Student: The target is the glycine cleavage system H protein from Spirochaetota. The site is a patch of strands and loops rich in serines and acidic residues, with few large hydrophobic side chains. How does a minibinder hold a surface so comfortable in water?

Target: MGSLHFSRDHAWVRIEGSRAVVGISEFARSELGEVSYVELPPAGRRVARGEVVCSIDSLKSASDIYAPLSGTVAEANSRLAGEAGCALVNDDPQGEGWLFALDLEDPSELGELLDPEGYRRYLEEG

Starting binder: PPRIERREEGNYVIYTLYVEDYRIVLRINLRTGETEIVAAYHRGREINDSEELRRLLYRYHKLIREVRRLMAEYLAAYRRR

Co-folded model of the target and the binder:
């Protein structure tokens, strides 16, 4: 289990072989406030890095979630379905609140992501 | 049927969504452009429980998205003046 990587759009990525598990960072979760609905992508959908994959509704906004890496959606977190599922995102956004997994098309894109220290510096400067 | 009312108050614009026995209040801050849900009521009683509020917002998420679209249109028009 490797450390998380982060996009500048506040998605985290955990790499598991050729597959990437994706969610929103704790910073993004705090900025959104209470999450009330998550619209997840269907399995089999191909996405390009930077493409909108899904969306999150909260008290403060409706926000698009951008693909941190190119690939095909392998699965979405089925535990987020239904009325009670958003609690996982609210309570554990960087763990049990993961959103979807990608089968990676281009693993070299990982070089575009920030490691935890780089992400911390990015948040402090921005 | 659901009903949406808009009211301007200084630097704010208030949108109220009426659906069933609920009132969901959203607000644009015209100075910052921020939009947010600021209150909800069931038969006049303010909903203060976070889980009750979350379930209400989940239930009516499509209507809330529609209201937010109207708010974005208002803000865009306001900024062009």
């Amino acid at each position: 289990m490797g450390s998380l990587h982060f996009s500048r759009d506040h998605a985290w990525v955990r790499i598991e072989g050729s597959r990437a598990v994706v969610g929103i960072s704790e910073f993004a979760r705090s900025e959104l406030g209470e999450v009330s609905y998550v619209e997840l992508p269907p399995a089999g959908r191909r996405v390009a890095r930077g493409e909108v994959v899904c969306s999150i509704d909260s008290l403060k906004s409706a926000s698009d979630i951008y693909a941190p890496l190119s690939g095909t959606v392998a699965e979405a977190n089925s535990r987020l379905a239904g009325e009670a599922g958003c609690a996982l995102v609210n309570d554990d956004p960087q763990g049990e609140g993961w959103l979807f997994a990608l089968d990676l098309e281009d693993p070299s894109e990982l070089g575009e992501l920030l490691d935890p220290e780089g992400y911390r510096r990015y948040l402090e400067e921005g | 049927p659901p009903r949406i009312e808009r009211r301007e108050e200084g630097n704010y614009v208030i949108y109220t969504l009426y659906v069933e026995d609920y009132r969901i209040v959203l607000r644009i801050n015209l100075r910052t452009g921020e939009t947010e849900i600021v209150a909800a009521y069931h038969r006049g009683r303010e909903i203060n429980d976070s889980e009750e509020l979350r379930r209400l917002l989940y239930r009516y998420h499509k209507l809330i998205r529609e209201v937010r679209r109207l708010m974005a249109e208002y803000l865009a028009a306001y900024r062009r003046r």

Tutor: It must repay the loss of that water with hydrogen bonds and close packing. Here the binder's fourth strand pairs with a target loop, while its helix lies across the neighbouring strands. All the structures and outcomes we discuss are computed, not measured. Each trial mutates the best design so far, called the reference.

Student: Does R68M weaken or strengthen the binder's predicted grip?

Tutor: It weakens the predicted grip greatly. R68, on the binder's helix, hydrogen-bonds to the backbone of target S58 and L59 and rests against S61. Methionine has neither arginine's polar tip nor its flat face, which may be why no reliable complex emerges.

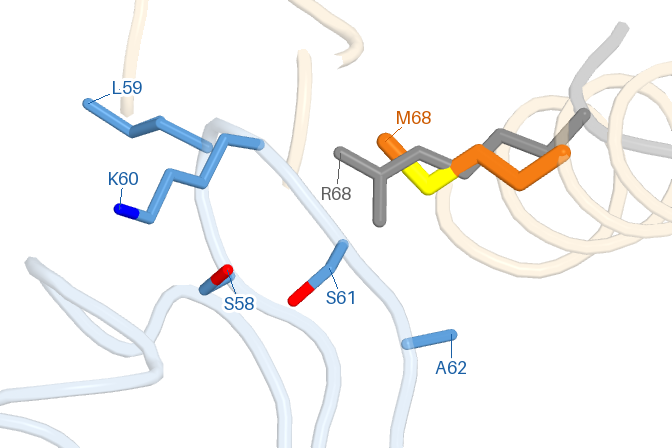
R68M beside target S58, L59 and S61, with the old side chain gray, the new one orange and target residues blue. Throughout, dashed lines are the polar contacts of just the one model drawn; some don't hold up in repeat predictions, and the text doesn't count them.

Student: Good or bad for modelled binding: R55F with R65P?

Tutor: Very bad, with no credible pose predicted. On the helix, binder R55 forms a salt bridge with target E83, while R65 pairs with target E39 and D57 and hydrogen-bonds to S55. Both charges go, and proline tends to break helices, but the mutations' effects cannot be separated.

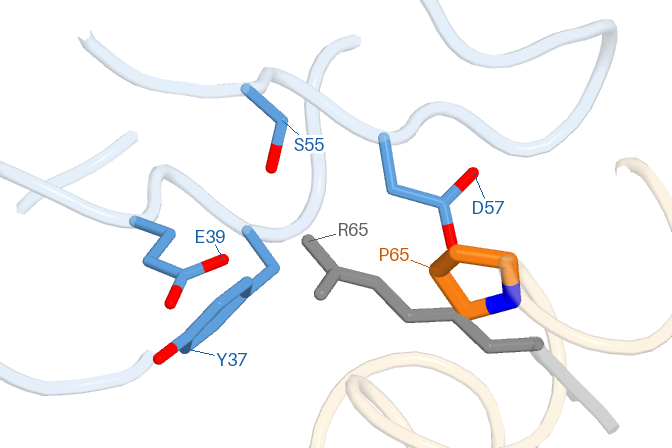
R65P near target Y37, E39, S55 and D57.

Student: Do S50N and R68Y together disrupt the predicted association?

Tutor: No, they are predicted to promote it, and both enter the reference. Binder S50 has no lasting contact, whereas N50 meets target L59. Further along the helix, Y68 gives up arginine's backbone hydrogen bonds and lies against target S61 and A62. Binder I37 switches its backbone pairing from target L59 to K60, binder L53 reaches L59, and binder E51 comes near the like-charged target E34. A flat ring may suit position 68 better than methionine does, though neither mutation is tested alone.

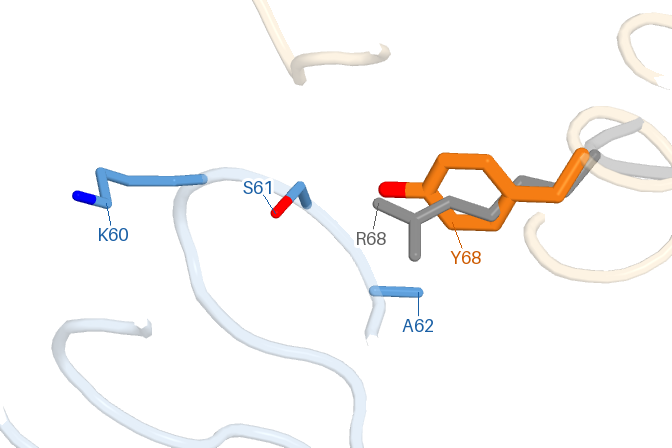
R68Y with target K60, S61 and A62, the old binder overlaid on the new pose.

Student: What is the impact of E36N on computed binding strength?

Tutor: Computed strength falls sharply. On the binder's fourth strand, E36 only grazes target K60, and N36 brushes L59 and K60. The larger changes lie elsewhere: binder I37 loses its backbone bond to K60, and binder N50 and R54 leave L59, although Y68 gains contact with K60. Position 36 may influence how the strand sits.

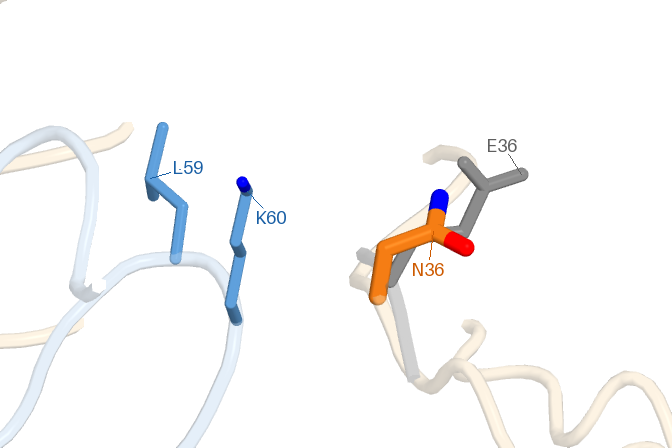
E36N with target L59 and K60, the old binder overlaid on the new pose.

Student: Is R55N predicted to improve on the reference?

Tutor: No, it is a large predicted step backward, without a dependable pose. In this reference, binder R55 leans on target E83. Asparagine is shorter and neutral, so it probably cannot cover that glutamate from the helix.

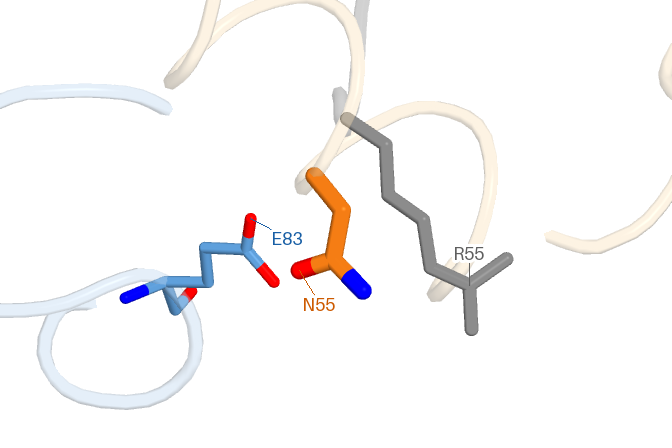
R55N beside target E83.

Student: Consider I37T, Y58M and R65M. Do they raise, lower or preserve expected binding?

Tutor: They lower it greatly, and the modelled placement becomes uncertain. Binder I37 pairs its strand backbone with target K60. On the helix, Y58 covers target Y37, G82 and E83, and R65 bonds to target E39, D57 and S55. Threonine can still offer its backbone, but methionine replaces neither a ring nor a charge. Any of these mutations could contribute.

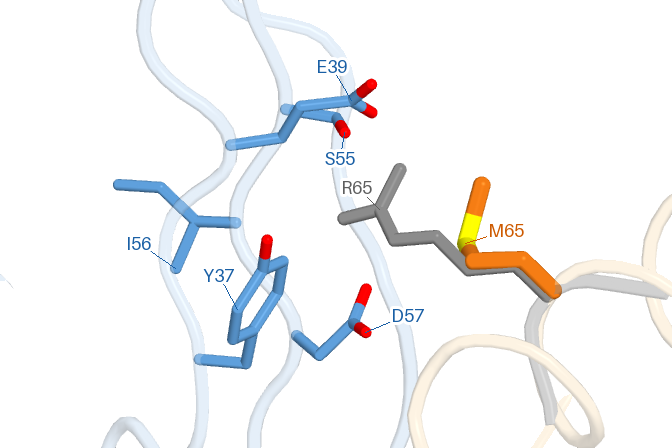
R65M near target E39, S55 and D57, the variant overlaid on the earlier pose.

Student: Does H61M tighten or loosen the predicted grip?

Tutor: It loosens the predicted grip severely, leaving no convincing complex. Binder H61, in mid-helix, both touches and hydrogen-bonds to target Y37. That tyrosine seems to favor a compact polar ring over a flexible, nonpolar chain.

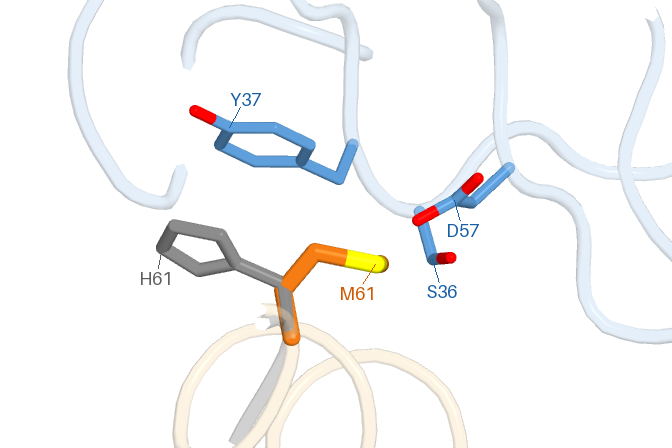
H61M with target S36, Y37 and D57, the variant overlaid on the earlier pose.

Student: Is N50V good or bad for binding in the model?

Tutor: Very bad in the model. Binder N50 touches target L59, whereas V50 sits against target E34. Binder I37 also loses its backbone bond to target K60, and binder R54 leaves L59. Valine offers a carboxylate no hydrogen bond, and its branching suits helices poorly, so either may unsettle the fit.

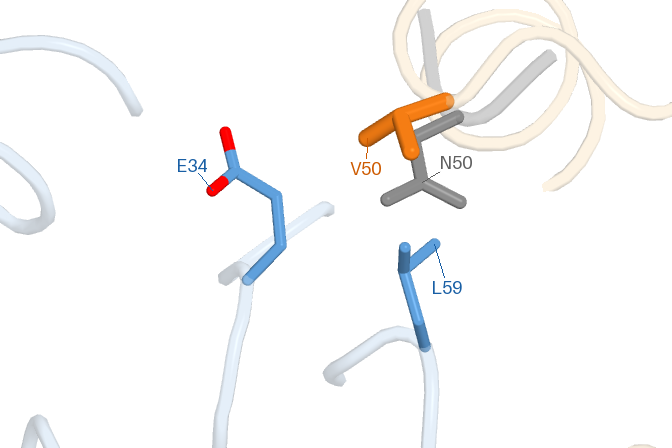
N50V near target E34 and L59.

Student: Is R54H expected to disrupt association?

Tutor: No, association is expected to improve, and H54 joins the reference. From the helix, binder R54 contacts target S36 and L59, forms a salt bridge with E34 and hydrogen-bonds to the E83 backbone. Histidine stays against E34 and S36, hydrogen-bonding to E34. Meanwhile binder T35 gains a bond to the target K60 backbone, and I37 pairs with target L59 again instead of K60. Binder N50 leaves L59 to bond with E34, and binder E51 no longer sits near that like charge. The smaller side chain may let the whole interface settle better.

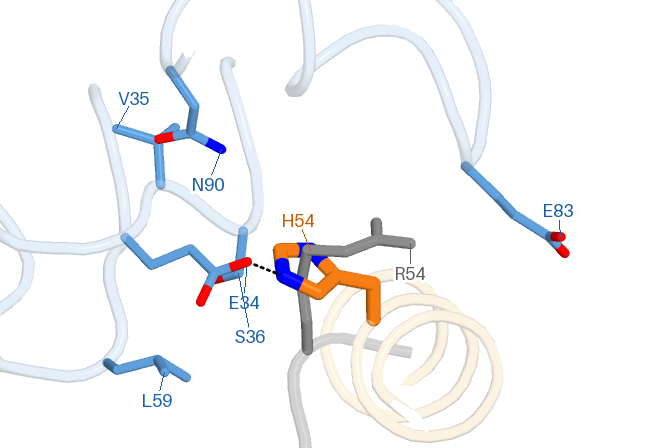
R54H among target E34, S36, L59 and E83.

Student: How do H42W and R55K affect predicted binding strength?

Tutor: Predicted strength drops steeply, and no trustworthy pose remains. Binder H42, on the fourth strand, has no stable target contact, while R55 rests on target E83. Lysine keeps the positive charge but lacks arginine's broad tip. This trial alone cannot tell us which mutation matters.

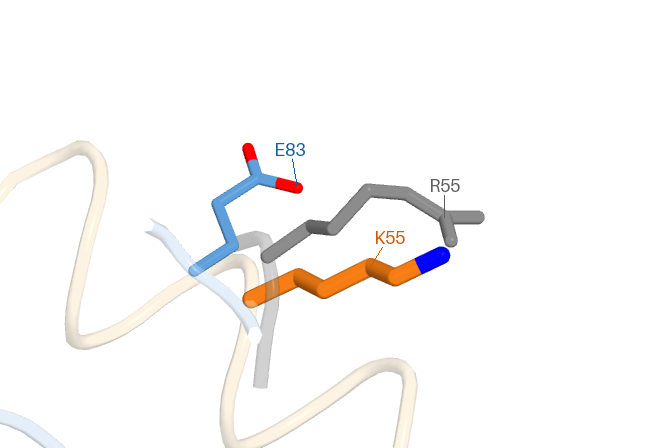
R55K beside target E83.

Student: Would L57M, Y58S and H61M together be a predicted improvement?

Tutor: No, a major predicted setback, with the binder's position unresolved. These residues form the middle of the helix's contact face: L57 against target S36 and L59, Y58 over target Y37, G82 and E83, and H61 bonded to Y37. Both rings beside that tyrosine disappear. H61M is already harmful alone in an earlier reference, so the cost of the others is unclear.

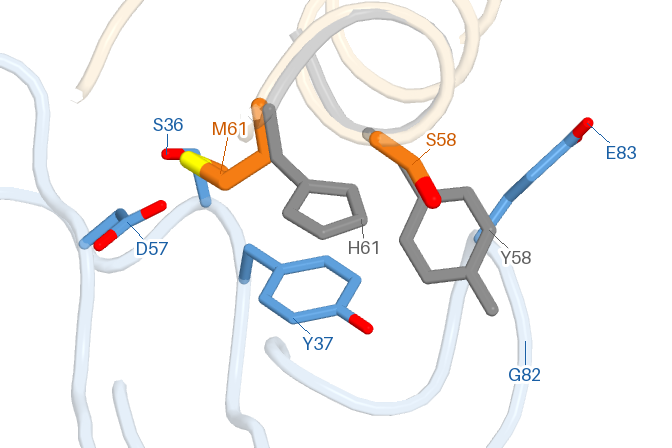
Y58S and H61M near target Y37, G82 and E83, the variant overlaid on the earlier pose.

Student: Take H54K with Y58I. Is modelled binding raised, lowered or preserved?

Tutor: Modelled binding is much lower, with no well-defined complex. Binder H54 hydrogen-bonds to target E34, and Y58 spans target Y37, G82 and E83. Lysine could in principle pair with E34, and isoleucine is hydrophobic, so ring shape may matter at one or both positions.

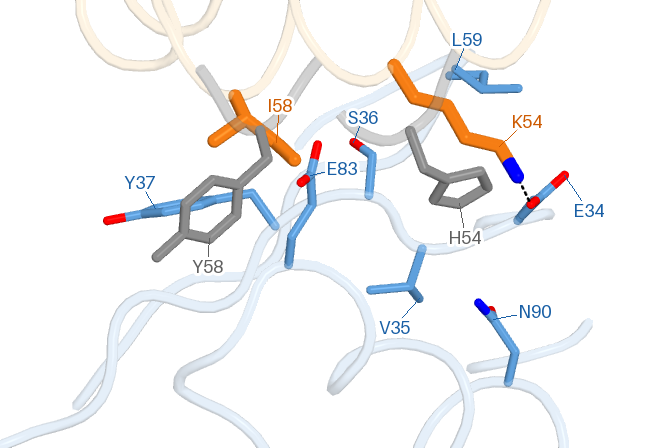
H54K and Y58I with target E34, S36, Y37 and E83.

Student: Does H42W alone weaken or strengthen the computed grip?

Tutor: It weakens the computed grip greatly, again without a reliable pose. Binder H42 has no steady partner on the target, so contacts do not explain this. Since H42W suffices to do the damage, its earlier pairing with R55K tells us little about lysine.

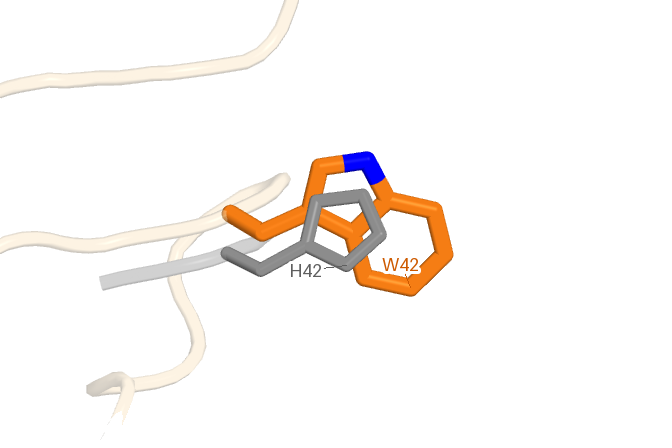
H42W, with no target residue near enough to draw.

Student: Good or bad for predicted binding: T35I plus R65M?

Tutor: Very bad, with no credible complex predicted. Binder T35, on the fourth strand, hydrogen-bonds to the target K60 backbone. R65 now bonds to target S55, pairs with D57 and touches A62. Both replacements are nonpolar and probably leave polar partners unsatisfied, though their shares are unknown.

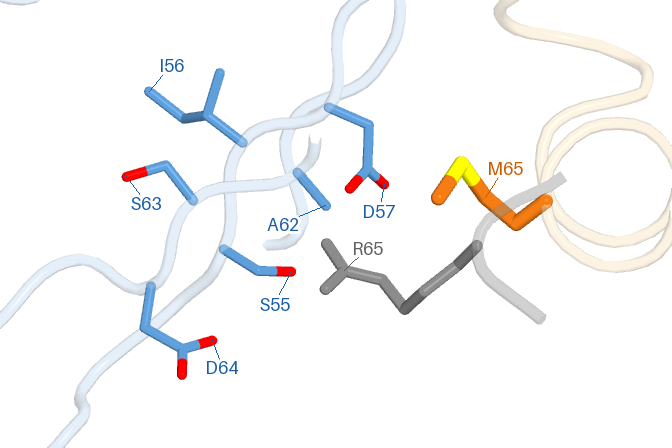
R65M near target S55, D57 and A62.

Student: Do I28Q, N48R and L53F disrupt the modelled association?

Tutor: No, they promote it in the model, and all three pass into the reference. Binder positions 28, on the third strand, and 48, in a loop, make no persistent target contact before or after. On the helix, L53 has none in the outgoing reference, but F53 reaches target L59. Binder N50 loses its bond to target E34, and H54 its contact with target S36. Covering the leucine with a larger hydrophobic group is a plausible gain, but L53F is not isolated.

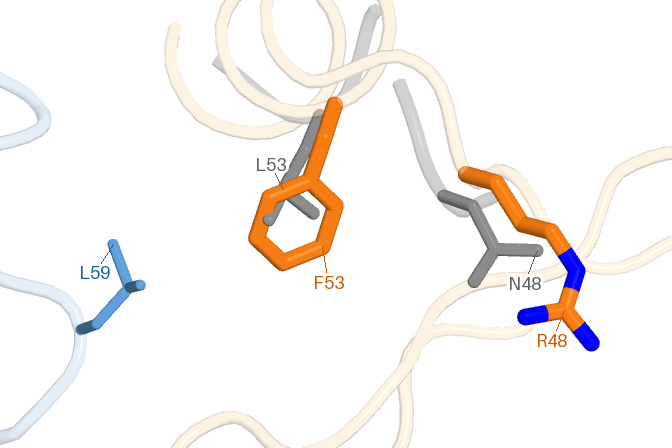
L53F and N48R, shown with target L59.

Student: What do E36W, N50L and R65K do to expected binding strength?

Tutor: Expected strength decreases greatly. Binder W36 lies against target K60, which E36 only skims, and L50 loses asparagine's faint touch on target E34. Binder K65 keeps arginine's contacts with target S55, D57 and A62 and adds a salt bridge to E39. These contacts look reasonable and do not account for the loss.

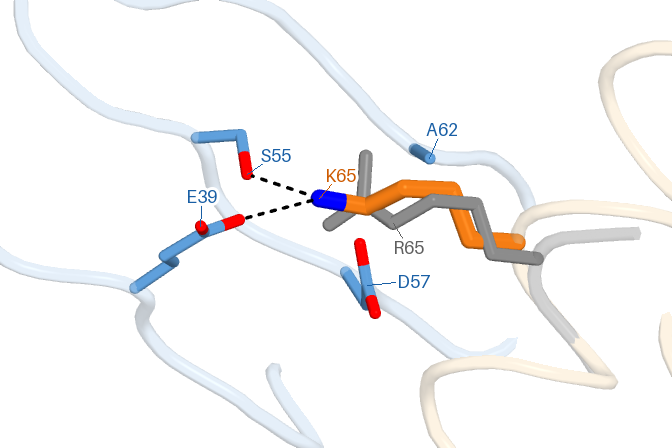
R65K with target E39, S55, D57 and A62.

Student: Is the variant with I37F, Y58M and R65T predicted to beat the reference?

Tutor: No, it is predicted to fall far behind, with no settled pose. Binder I37 pairs with the target L59 backbone and nestles against that residue. Y58 covers target Y37, G82 and E83, now also bonding to the G82 backbone, and R65 holds target S55 and D57. Phenylalanine may crowd the strand, methionine lacks the ring and hydroxyl, and threonine is short and uncharged. No single cause can be picked out.

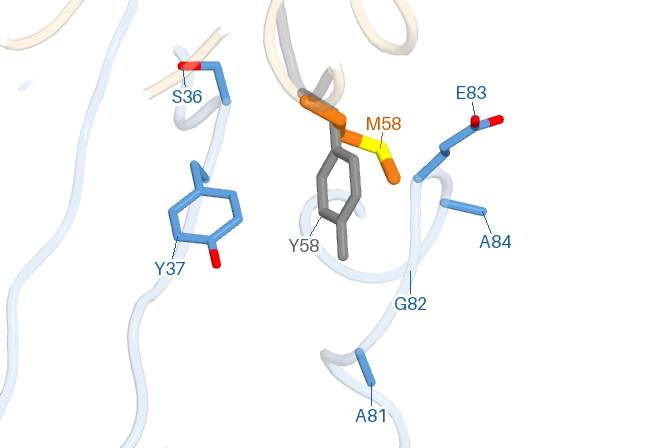
Y58M near target Y37, G82 and E83, the variant overlaid on the earlier pose.

Student: Which design is best overall?

Tutor: The one carrying I28Q, N48R, S50N, L53F, R54H and R68Y. It is predicted to bind far better than the start, with a confidently modelled interface.

Final binder: PPRIERREEGNYVIYTLYVEDYRIVLRQNLRTGETEIVAAYHRGREIRDNEEFHRLLYRYHKLIREVYRLMAEYLAAYRRR

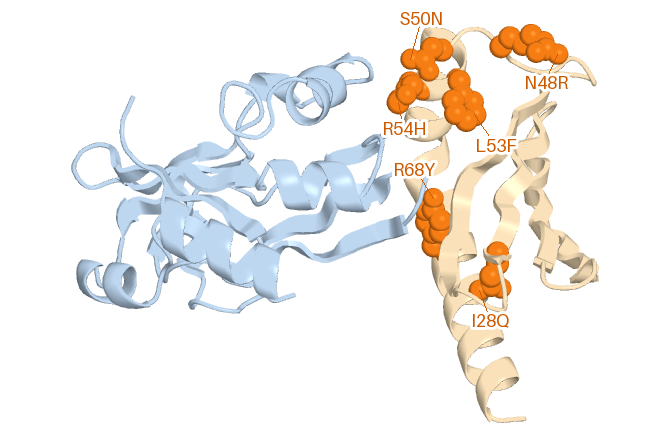
The final complex, with the target pale blue, the binder pale orange and side chains that differ from the start as orange spheres.

Student: What does this target want from a binder?

Tutor: The predictions favor hydrogen bonds to the target's backbone from S58 to S61, supplied by binder T35, the I37 backbone and Y68. They also favor hydrophobic cover for target L59, from binder I37, F53 and L57.

Along the helix, they favor rings that can both pack and hydrogen-bond: binder H54 at target E34, Y58 at target Y37 and G82, H61 at target Y37, and Y68 at target K60 and S61. Long, positive side chains suit the flanking acids, with binder R55 against target E83 and R65 at target D57 and S55. The evidence for T35, I37, F53, L57, Y58, R65 and Y68 is less direct, because it comes from combined mutations.

The clearest things to avoid in the binder are methionine at 61 or 68, asparagine at 36 or 55, valine at 50 and tryptophan at 42, so even positions with little target contact deserve care. Overall, the predictions favor concentrating hydrophobic bulk around the target's leucine while keeping polar partners for the surface around it.